Q: The target is a Mur ligase N-terminal catalytic domain-containing protein from the Terrabacteria group.

Target sequence: MTYYFIGIKGSGMSSLAQIMHGLGYDVMGSDKNEHFFTEVELIKKGIKIVDFNADNIKENMIIVQGNAFNDDQKKW

Starting nanobody, numbered sequentially along the chain: QVQLVESGGGSVQAGGSLRLSCAASGSTDNFILMGWYRQAPGKQRELVAAIINDGIIEYADFVKGRFTISRDNAKNTVYLQMNSLKPEDTAVYYCKATPGRGLWMILARSYWGQGTQVTVSS

A model of the two together, with the target as the first chain:
């Protein structure tokens, strides 16, 4: 079971992704190409960050989206 | 429980245009992904164009500016405007949708239309 994070470099998203990865879940995600400080720990832990691409969103993934529900304005 | 209905396919001469439509029902207004795939005889189904989330748009390299994907904000409908059609564009075109945009977590499930034939004669 892969957890796919849309906006994985967001502060809440990156923290959750790292916790789940540390618990042994399969975690990956996508974000903008812009460098953001949260990517450093994601990369160190080997959490896969991919481009936005329709073929990266696969059947039976759990899609994690938005910064905790409706925080679109807090995305970055 | 999402139903996708494609329309707009048909036969045209090379250089012609077609506009495909895909109307979605069973979901009110939000998809993580809506897009178009195609399958020519003897080939695997391939991505043509997609809209991800709030407007990340992707086109396959073979599109080269000839096709435009768009979405109607009120009708749960995705369109593919196909211009400058070539015989190699001949295929069955399928609409794909993955519902659940705006939900914090969701199991990704793809829904597919039945397909609409596009035939381009030289």
């Amino acid at each position: 079971m892969t957890y796919y994070f849309i906006g994985i470099k967001g502060s809440g998203m990156s923290s959750l992704a790292q916790i789940m990865h540390g618990l042994g879940y399969d975690v990956m995600g996508s974000d903008k190409n812009e460098h953001f400080f949260t990517e450093v720990e994601l990369i160190k832990k080997g959490i896969k960050i991919v481009d936005f691409n329709a073929d990266n969103i696969k059947e039976n993934m759990i899609i994690v989206q938005g910064n905790a529900f409706n925080d679109d304005q807090k995305k970055w | 429980q999402v139903q996708l209905v494609e329309s707009g396919g048909g036969s045209v001469q090379a250089g012609g245009s077609l506009r495909l439509s895909c109307a979605a029902s069973g979901s009110t207004d939000n998809f993580i992904l809506m897009g178009w795939y195609r399958q020519a005889p003897g080939k695997q189904r391939e991505l043509v164009a997609a809209i991800i989330n709030d407007g990340i748009i992707e086109y396959a390299d073979f599109v080269k500016g000839r096709f435009t994907i768009s979405r109607d904000n009120a009708k749960n409908t995705v369109y593919l405007q196909m211009n400058s059609l070539k015989p190699e564009d001949t295929a069955v075109y399928y609409c794909k949708a993955t519902p659940g945009r705006g939900l914090w977590m969701i199991l990704a499930r793809s829904y597919w239309g039945q397909g609409t034939q596009v035939t381009v004669s030289s």

A: All structures and binding outcomes here are computed, not measured.

Q: What does A50P + R101L + L103Y do to the nanobody? A50 grazes target A54, while in CDR3, R101 brushes target Q65 and L103's backbone hydrogen-bonds to it.

A: The design ranks far worse, with no reliable binding pose. Proline may disturb the nanobody's strand at position 50, but the swaps cannot be judged separately.

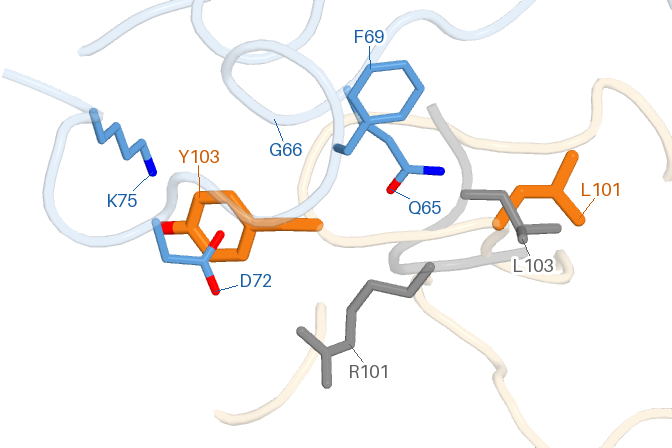
L103Y and R101L overlaid on the earlier pose near target Q65, G66 and F69, with old side chains gray, new ones orange and target residues blue. These views use one predicted model apiece and draw its polar contacts as dashes; some don't hold up in repeat predictions, and the text doesn't count them.

Q: And L107E alone? This CDR3 leucine rests against target N60 and I62.

A: It is expected to be a much weaker binder, and no convincing complex forms in the prediction. A charged carboxylate probably makes a poor cover for the hydrophobic I62.

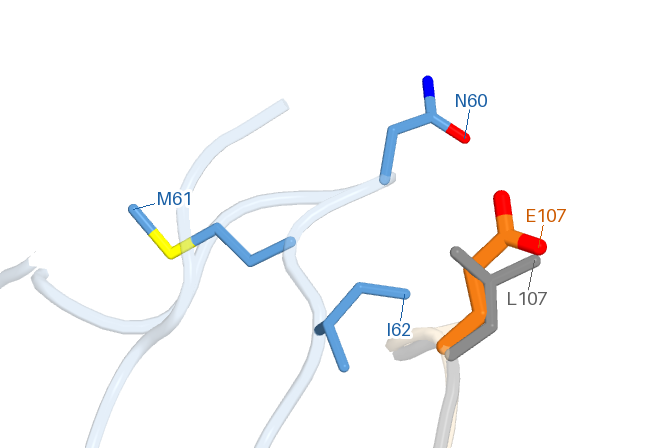
L107E with target N60, M61 and I62.

Q: How about I106V? This CDR3 residue pairs backbone to backbone with target I63.

A: It ranks better and becomes the working design. Valine keeps the same hydrogen bonding, so the contacts don't explain the gain. Both residues are beta-branched and suit strand pairing; the smaller may simply fit more easily.

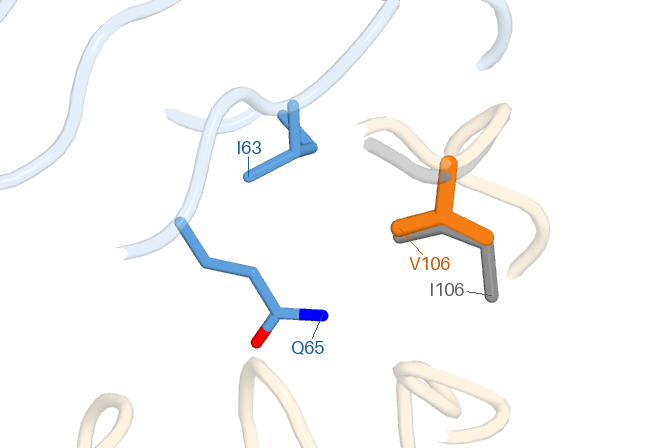
I106V beside target I63 and Q65.

Q: What about D29Y + E58N + L103G? D29 in CDR1 has no lasting contact. E58 in CDR2 lies against target N53, hydrogen-bonding to it and to target A54's backbone, and L103 bonds to target Q65.

A: This ranks far below the working design. Y29 stays unengaged, N58 leans on target F52 and N53 without those hydrogen bonds, and G103 loses Q65. Glycine may loosen the CDR3 loop, though its effect isn't isolated.

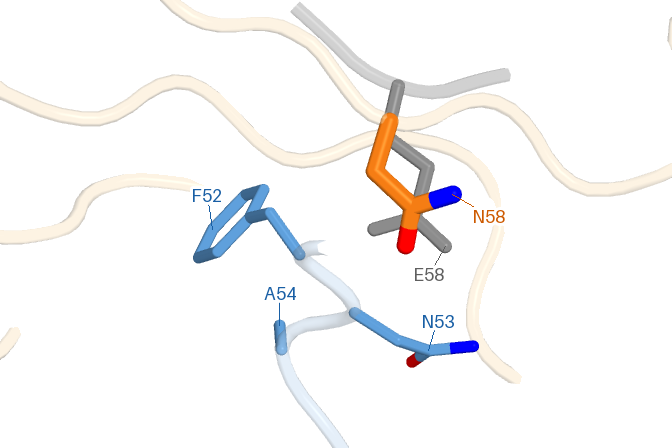
E58N beside target F52, N53 and A54.

Q: And L33S + G102D + L107F? L33 in CDR1 sits on target A54, G102 has no stable contact, and L107 covers target N60 and I62.

A: A much weaker binder is expected. S33 lets go of A54, as does framework L47. D102 only skims target Q65, and F107 trades I62 for target M1. Losing nonpolar cover on both A54 and I62 is a plausible cause.

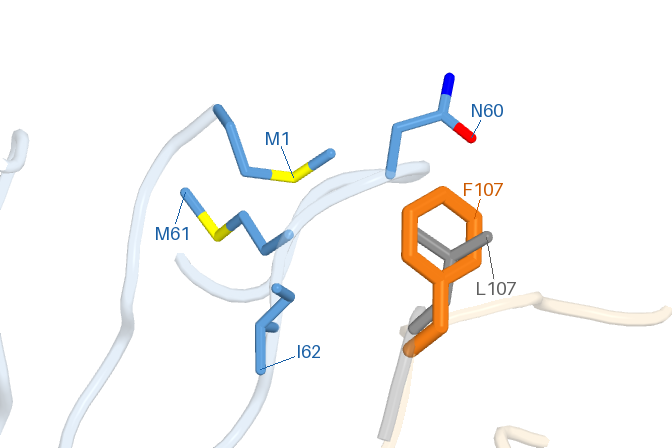
L107F among target M1, N60, M61 and I62.

Q: What comes of E58N + W104L + S110F? E58 bonds to target N53 and A54. In CDR3, W104 touches target V64 and F69 and pairs with Q65's backbone, while S110 hydrogen-bonds to target E59.

A: The prediction is for a stronger binder, and all these swaps enter the working design. N58 keeps its packing on N53 and its bond to A54, and L104 retains Q65 and F69. F110 keeps the backbone bond to E59 and lies against target K58 and E59. Its ring may benefit from their aliphatic stems, but no swap can take sole credit.

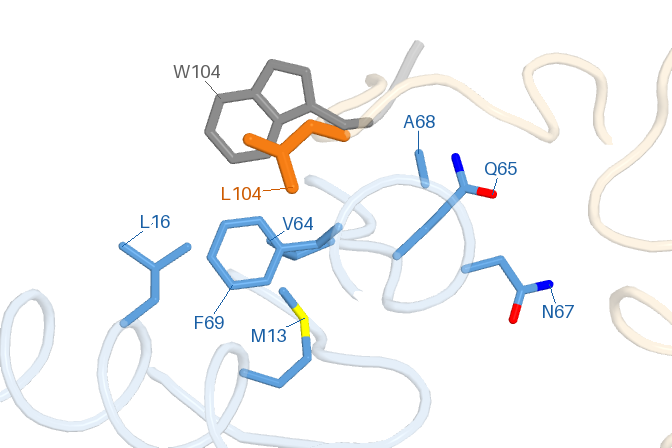
W104L near target L16, V64, Q65 and F69.

Q: What about I56T + T98I + G100D? I56 in CDR2 contacts target F52. In CDR3, T98 just reaches target I63, and G100's backbone bonds to target Q65.

A: The ranking is essentially unchanged, so the working design stays. T56 still meets F52, I98 settles on I63, and D100 hydrogen-bonds to Q65. The nanobody's L33 and A50 also reach F52, but N58 loses its bond to target A54. Gains and losses may cancel.

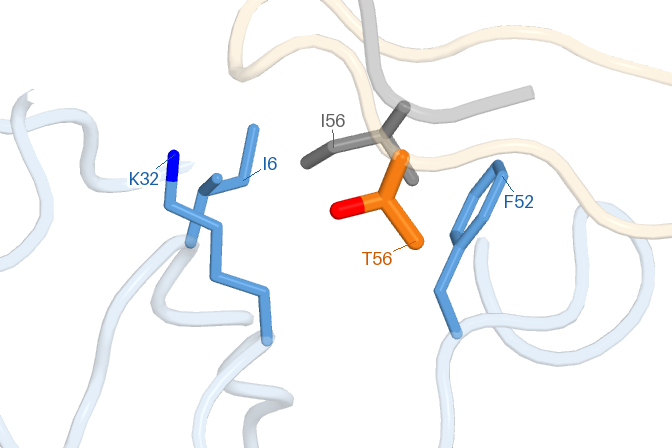
I56T near target I6, K32 and F52.

Q: And I57T + G100D + L107E? The nanobody's I57 has no consistent contact, G100 bonds to target Q65, and L107 lies on target N60 and I62.

A: This one ranks worse. D100 hydrogen-bonds to target Q65 and N67, and T57 grazes target F52. E107 keeps only I62, while neighboring A108 loses its backbone pairing with N60. Glutamate at 107 is the likely liability, given its effect alone.

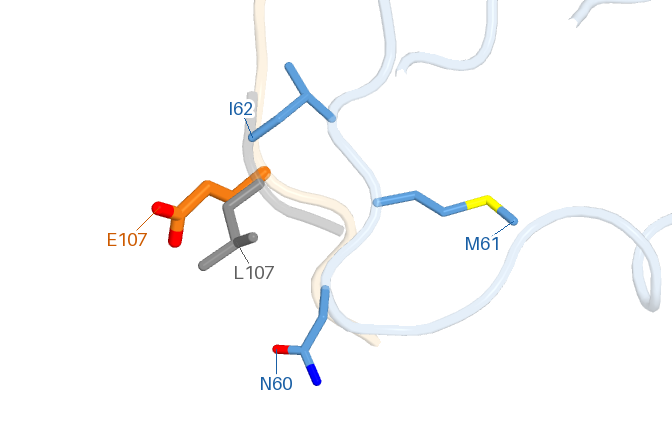
L107E beside target N60, M61 and I62.

Q: How does R101F + L104G + V106L fare? R101 brushes target Q65, L104 pairs with Q65 and touches target F69, and V106 pairs with target I63.

A: It ranks much worse. The backbone pairing at 104 and 106 survives, but G104 has no side chain to offer F69, and F101 finds no partner. G100 and L103 both lose Q65, suggesting that strand pairing alone cannot hold this loop in place.

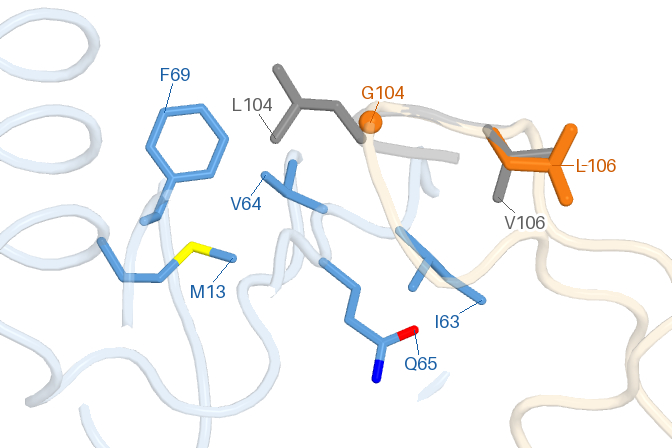
L104G and V106L along target I63, V64, Q65 and F69.

Q: What about T98N + A108L + F110Y? T98 skims target I63. A108 rests on I63 and pairs with the backbone of target N60 and M61, and F110 lies against target K58 and E59.

A: Predicted binding is far weaker, with no dependable pose. Leucine may be too bulky where alanine tucks against I63, though the other swaps could contribute.

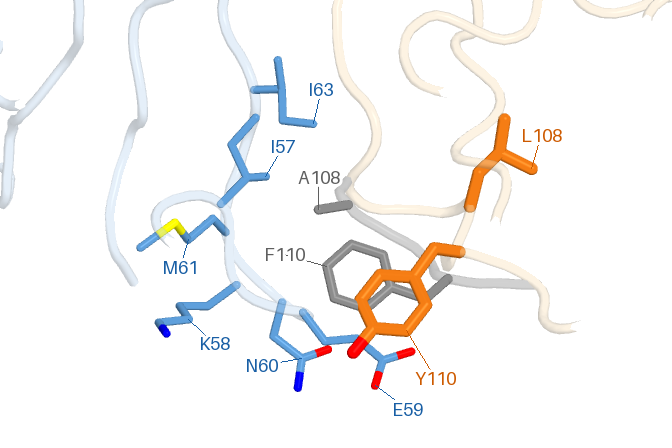
A108L and F110Y overlaid on the earlier pose near target K58, E59, N60, M61 and I63.

Q: And N58S + L104Y + F110Y? N58 contacts target N53 and bonds to A54, L104 engages target Q65 and F69, and F110 sits on target K58 and E59.

A: The design ranks worse, despite some new contacts. Y104 reaches target L16 and G66, and Y110 hydrogen-bonds to target I57's backbone. However, the short S58 loses the A54 bond, and M105 leaves target M20. Those losses, or the cost of placing a hydroxyl near L16, may outweigh the gains.

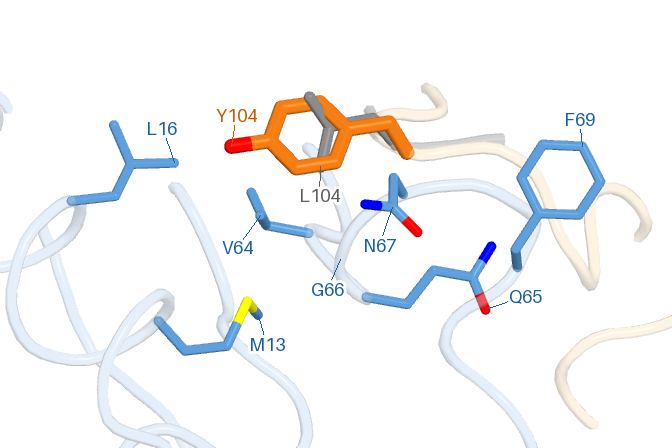
L104Y near target L16, Q65, G66 and F69.

Q: What happens with D54E + L107I + R109M? D54 in CDR2 makes no regular contact, L107 covers target N60 and I62, and R109 lightly touches target E59.

A: It ranks about level with the working design and is not kept. E54 stays free, M109 still only brushes E59, and I107 holds N60 but not I62. A similar aliphatic residue seems tolerable at 107, even without the I62 contact.

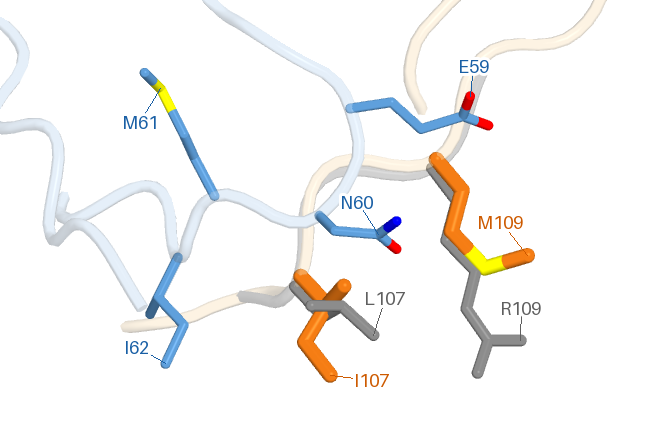
L107I and R109M beside target E59, N60 and I62.

Q: And G102L + L107M + R109F? G102 grazes target Q65 and A68, L107 lies on target N60 and I62, and R109 skims target E59.

A: This is expected to bind much more weakly. M107 preserves leucine's contacts, and L102 and F109 make only glancing ones. M105 loses target M20 while F110 gains target I57. The contacts explain little, though the loop may need glycine's flexibility at 102.

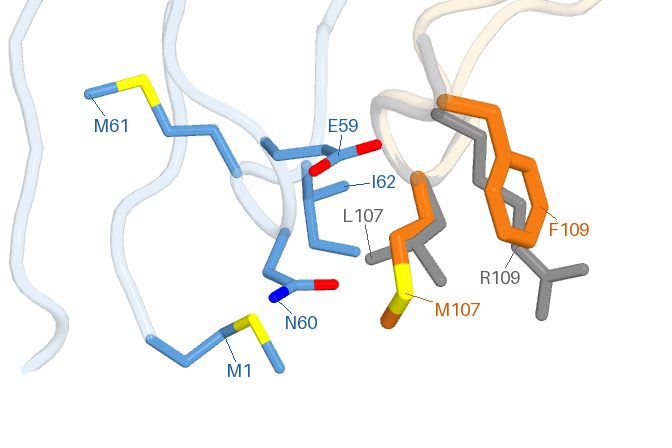
L107M and R109F near target E59, N60 and I62.

Q: How about I32V + L104V + L107P? I32 in CDR1 presses on target I63 and Q65, L104 engages Q65 and F69, and L107 touches N60 and I62.

A: The ranking falls sharply. V32 makes only faint contacts, V104 loses both Q65 and F69, and P107 keeps just I62. G100 and L103 also release Q65. The valines may be too short, and proline removes a backbone NH from a strand-like stretch.

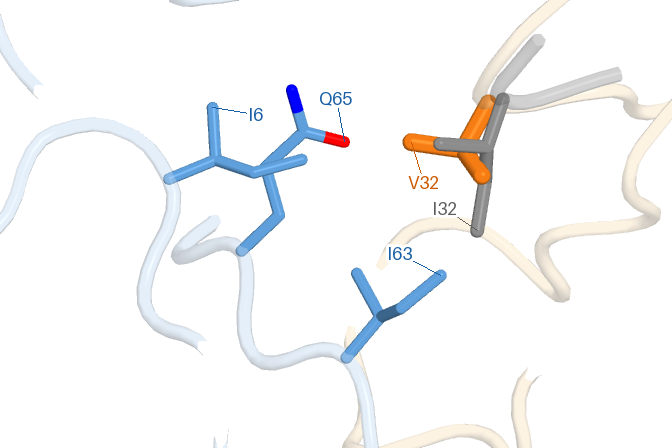
I32V beside target I6, I63 and Q65.

Q: What does I52L do alone? This CDR2 isoleucine lightly touches target I6, N53 and A54.

A: It is expected to make a weaker binder. L52 packs against target I6 and F52, and the nanobody's L33 and A50 also gain F52. Yet N58 loses its hydrogen bond to target A54, and G100 loses its bond to target Q65. The different branching apparently buys packing at the cost of polar anchors.

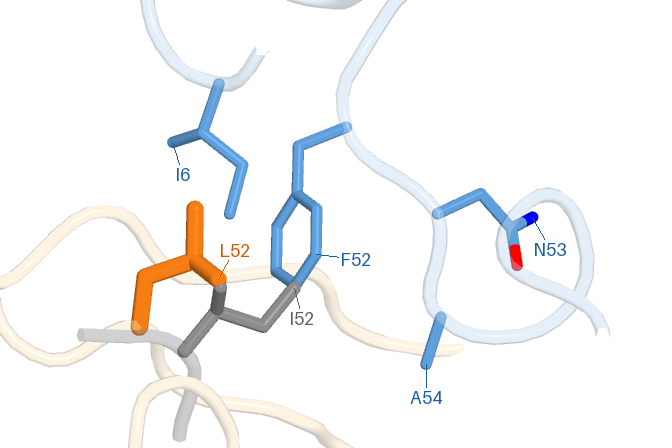
I52L among target I6, F52, N53 and A54.

Q: And L33V + I52E + F110K? L33 rests on target A54, I52 brushes target I6, N53 and A54, and F110 covers target K58 and E59.

A: It ranks far worse, and no trustworthy pose emerges. Possible causes include putting charge near the nonpolar I6 and A54, and setting a lysine beside target K58.

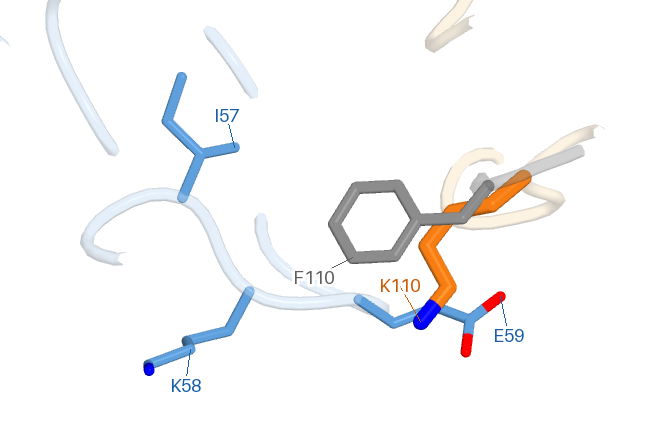
F110K overlaid on the earlier pose near target I57, K58 and E59.

Q: What about I52M + M105F + V106P? I52 skims target I6, N53 and A54. M105 nestles against target M20, I62 and V64, and V106 pairs with target I63.

A: Much weaker binding is predicted, and the pose moves. M52 meets target I6 and F52. P106, lacking a backbone NH, loses the I63 pairing, which F105 takes over while giving up methionine's packing. G100 and L103 lose target Q65. Proline probably pushes the strand out of register.

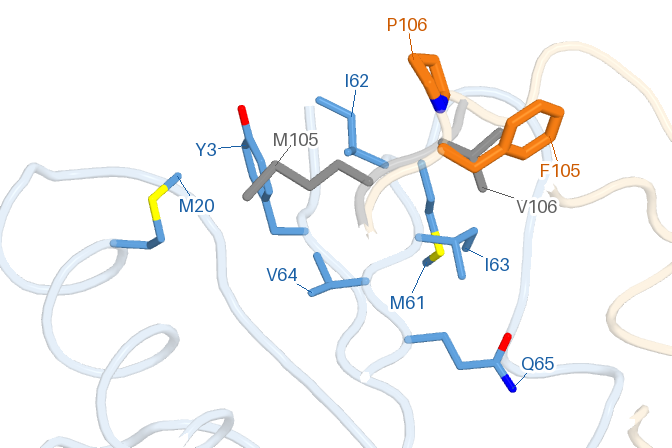
M105F and V106P near target M20, I62, I63 and V64.

Q: And N53D + D54Y + G102A? The nanobody's N53 touches target I6, D54 has no steady partner, and G102 grazes target Q65 and A68.

A: This ranks far lower. D53 leaves I6 to hydrogen-bond with Q65, while G100 and L103 lose their bonds to it. Y54 just reaches target N70, and A102 skims target Q65 and N67. Aspartate may compete for Q65, or alanine may distort the loop.

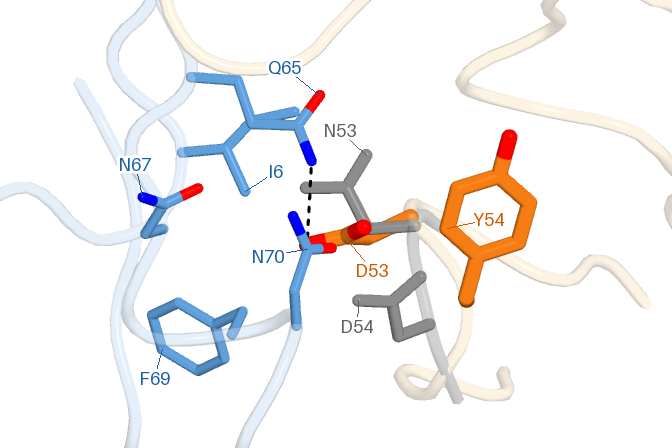
N53D and D54Y near target I6, Q65 and N70.

Q: What comes of D54G + T98I + L104F? D54 makes no lasting contact, T98 brushes target I63, and L104 pairs with target Q65 and touches F69.

A: It ranks better and becomes the working design. F104 keeps the Q65 pairing and exchanges F69 for target L16, V64 and G66. G54 stays free, and I98 only grazes target I57. The ring's fit against this nonpolar patch is a plausible explanation, although the swap is not isolated.

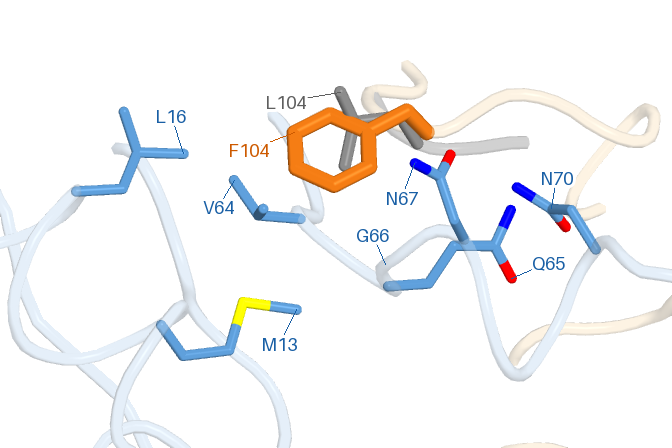
L104F against target L16, V64, Q65 and G66.

Q: Which design is best overall?

A: This last one, which ranks far above the start and has a confidently predicted interface. It carries D54G + E58N + T98I + W104F + I106V + S110F.

Final sequence: QVQLVESGGGSVQAGGSLRLSCAASGSTDNFILMGWYRQAPGKQRELVAAIINGGIINYADFVKGRFTISRDNAKNTVYLQMNSLKPEDTAVYYCKAIPGRGLFMVLARFYWGQGTQVTVSS

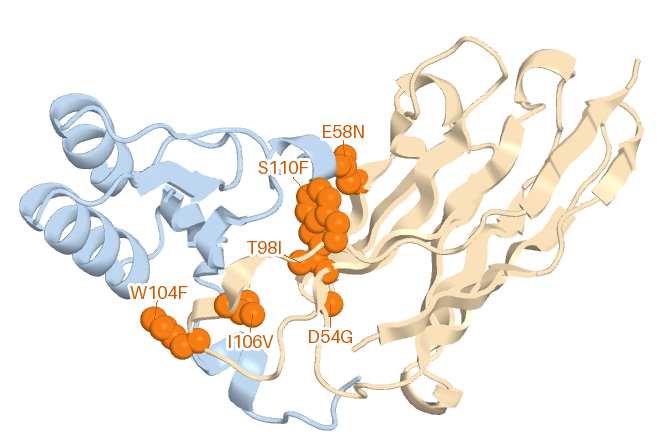
The final complex, with the target pale blue, the nanobody pale orange and the changed side chains as orange spheres.

Q: What does this target want from a binder?

A: The predictions favor a CDR3 that runs along target N60 to Q65, pairing through its backbone at 104, 106 and 108. Valine suits 106, and a small alanine at 108 fits against target I63. Hydrophobic side chains flank this pairing: phenylalanine at 104 for target L16 and V64, methionine at 105 for Y3, I62 and V64, and leucine at 107 for N60 and I62. F110 covers target K58 and E59.

The best design also holds target Q65 through N30 and the backbones of G100 and L103. I32 packs against target I63, and I56 against target F52. L33, L47 and I52 surround target A54, while N58 bonds to its backbone and framework Y37 bonds to target D55.

The clearest things to avoid are glutamate at 107 and leucine at 52. Combined swaps also argue, less directly, against proline in the pairing strand, small residues at 104, replacing G102, and gaining contacts at the expense of the hydrogen bonds to target Q65.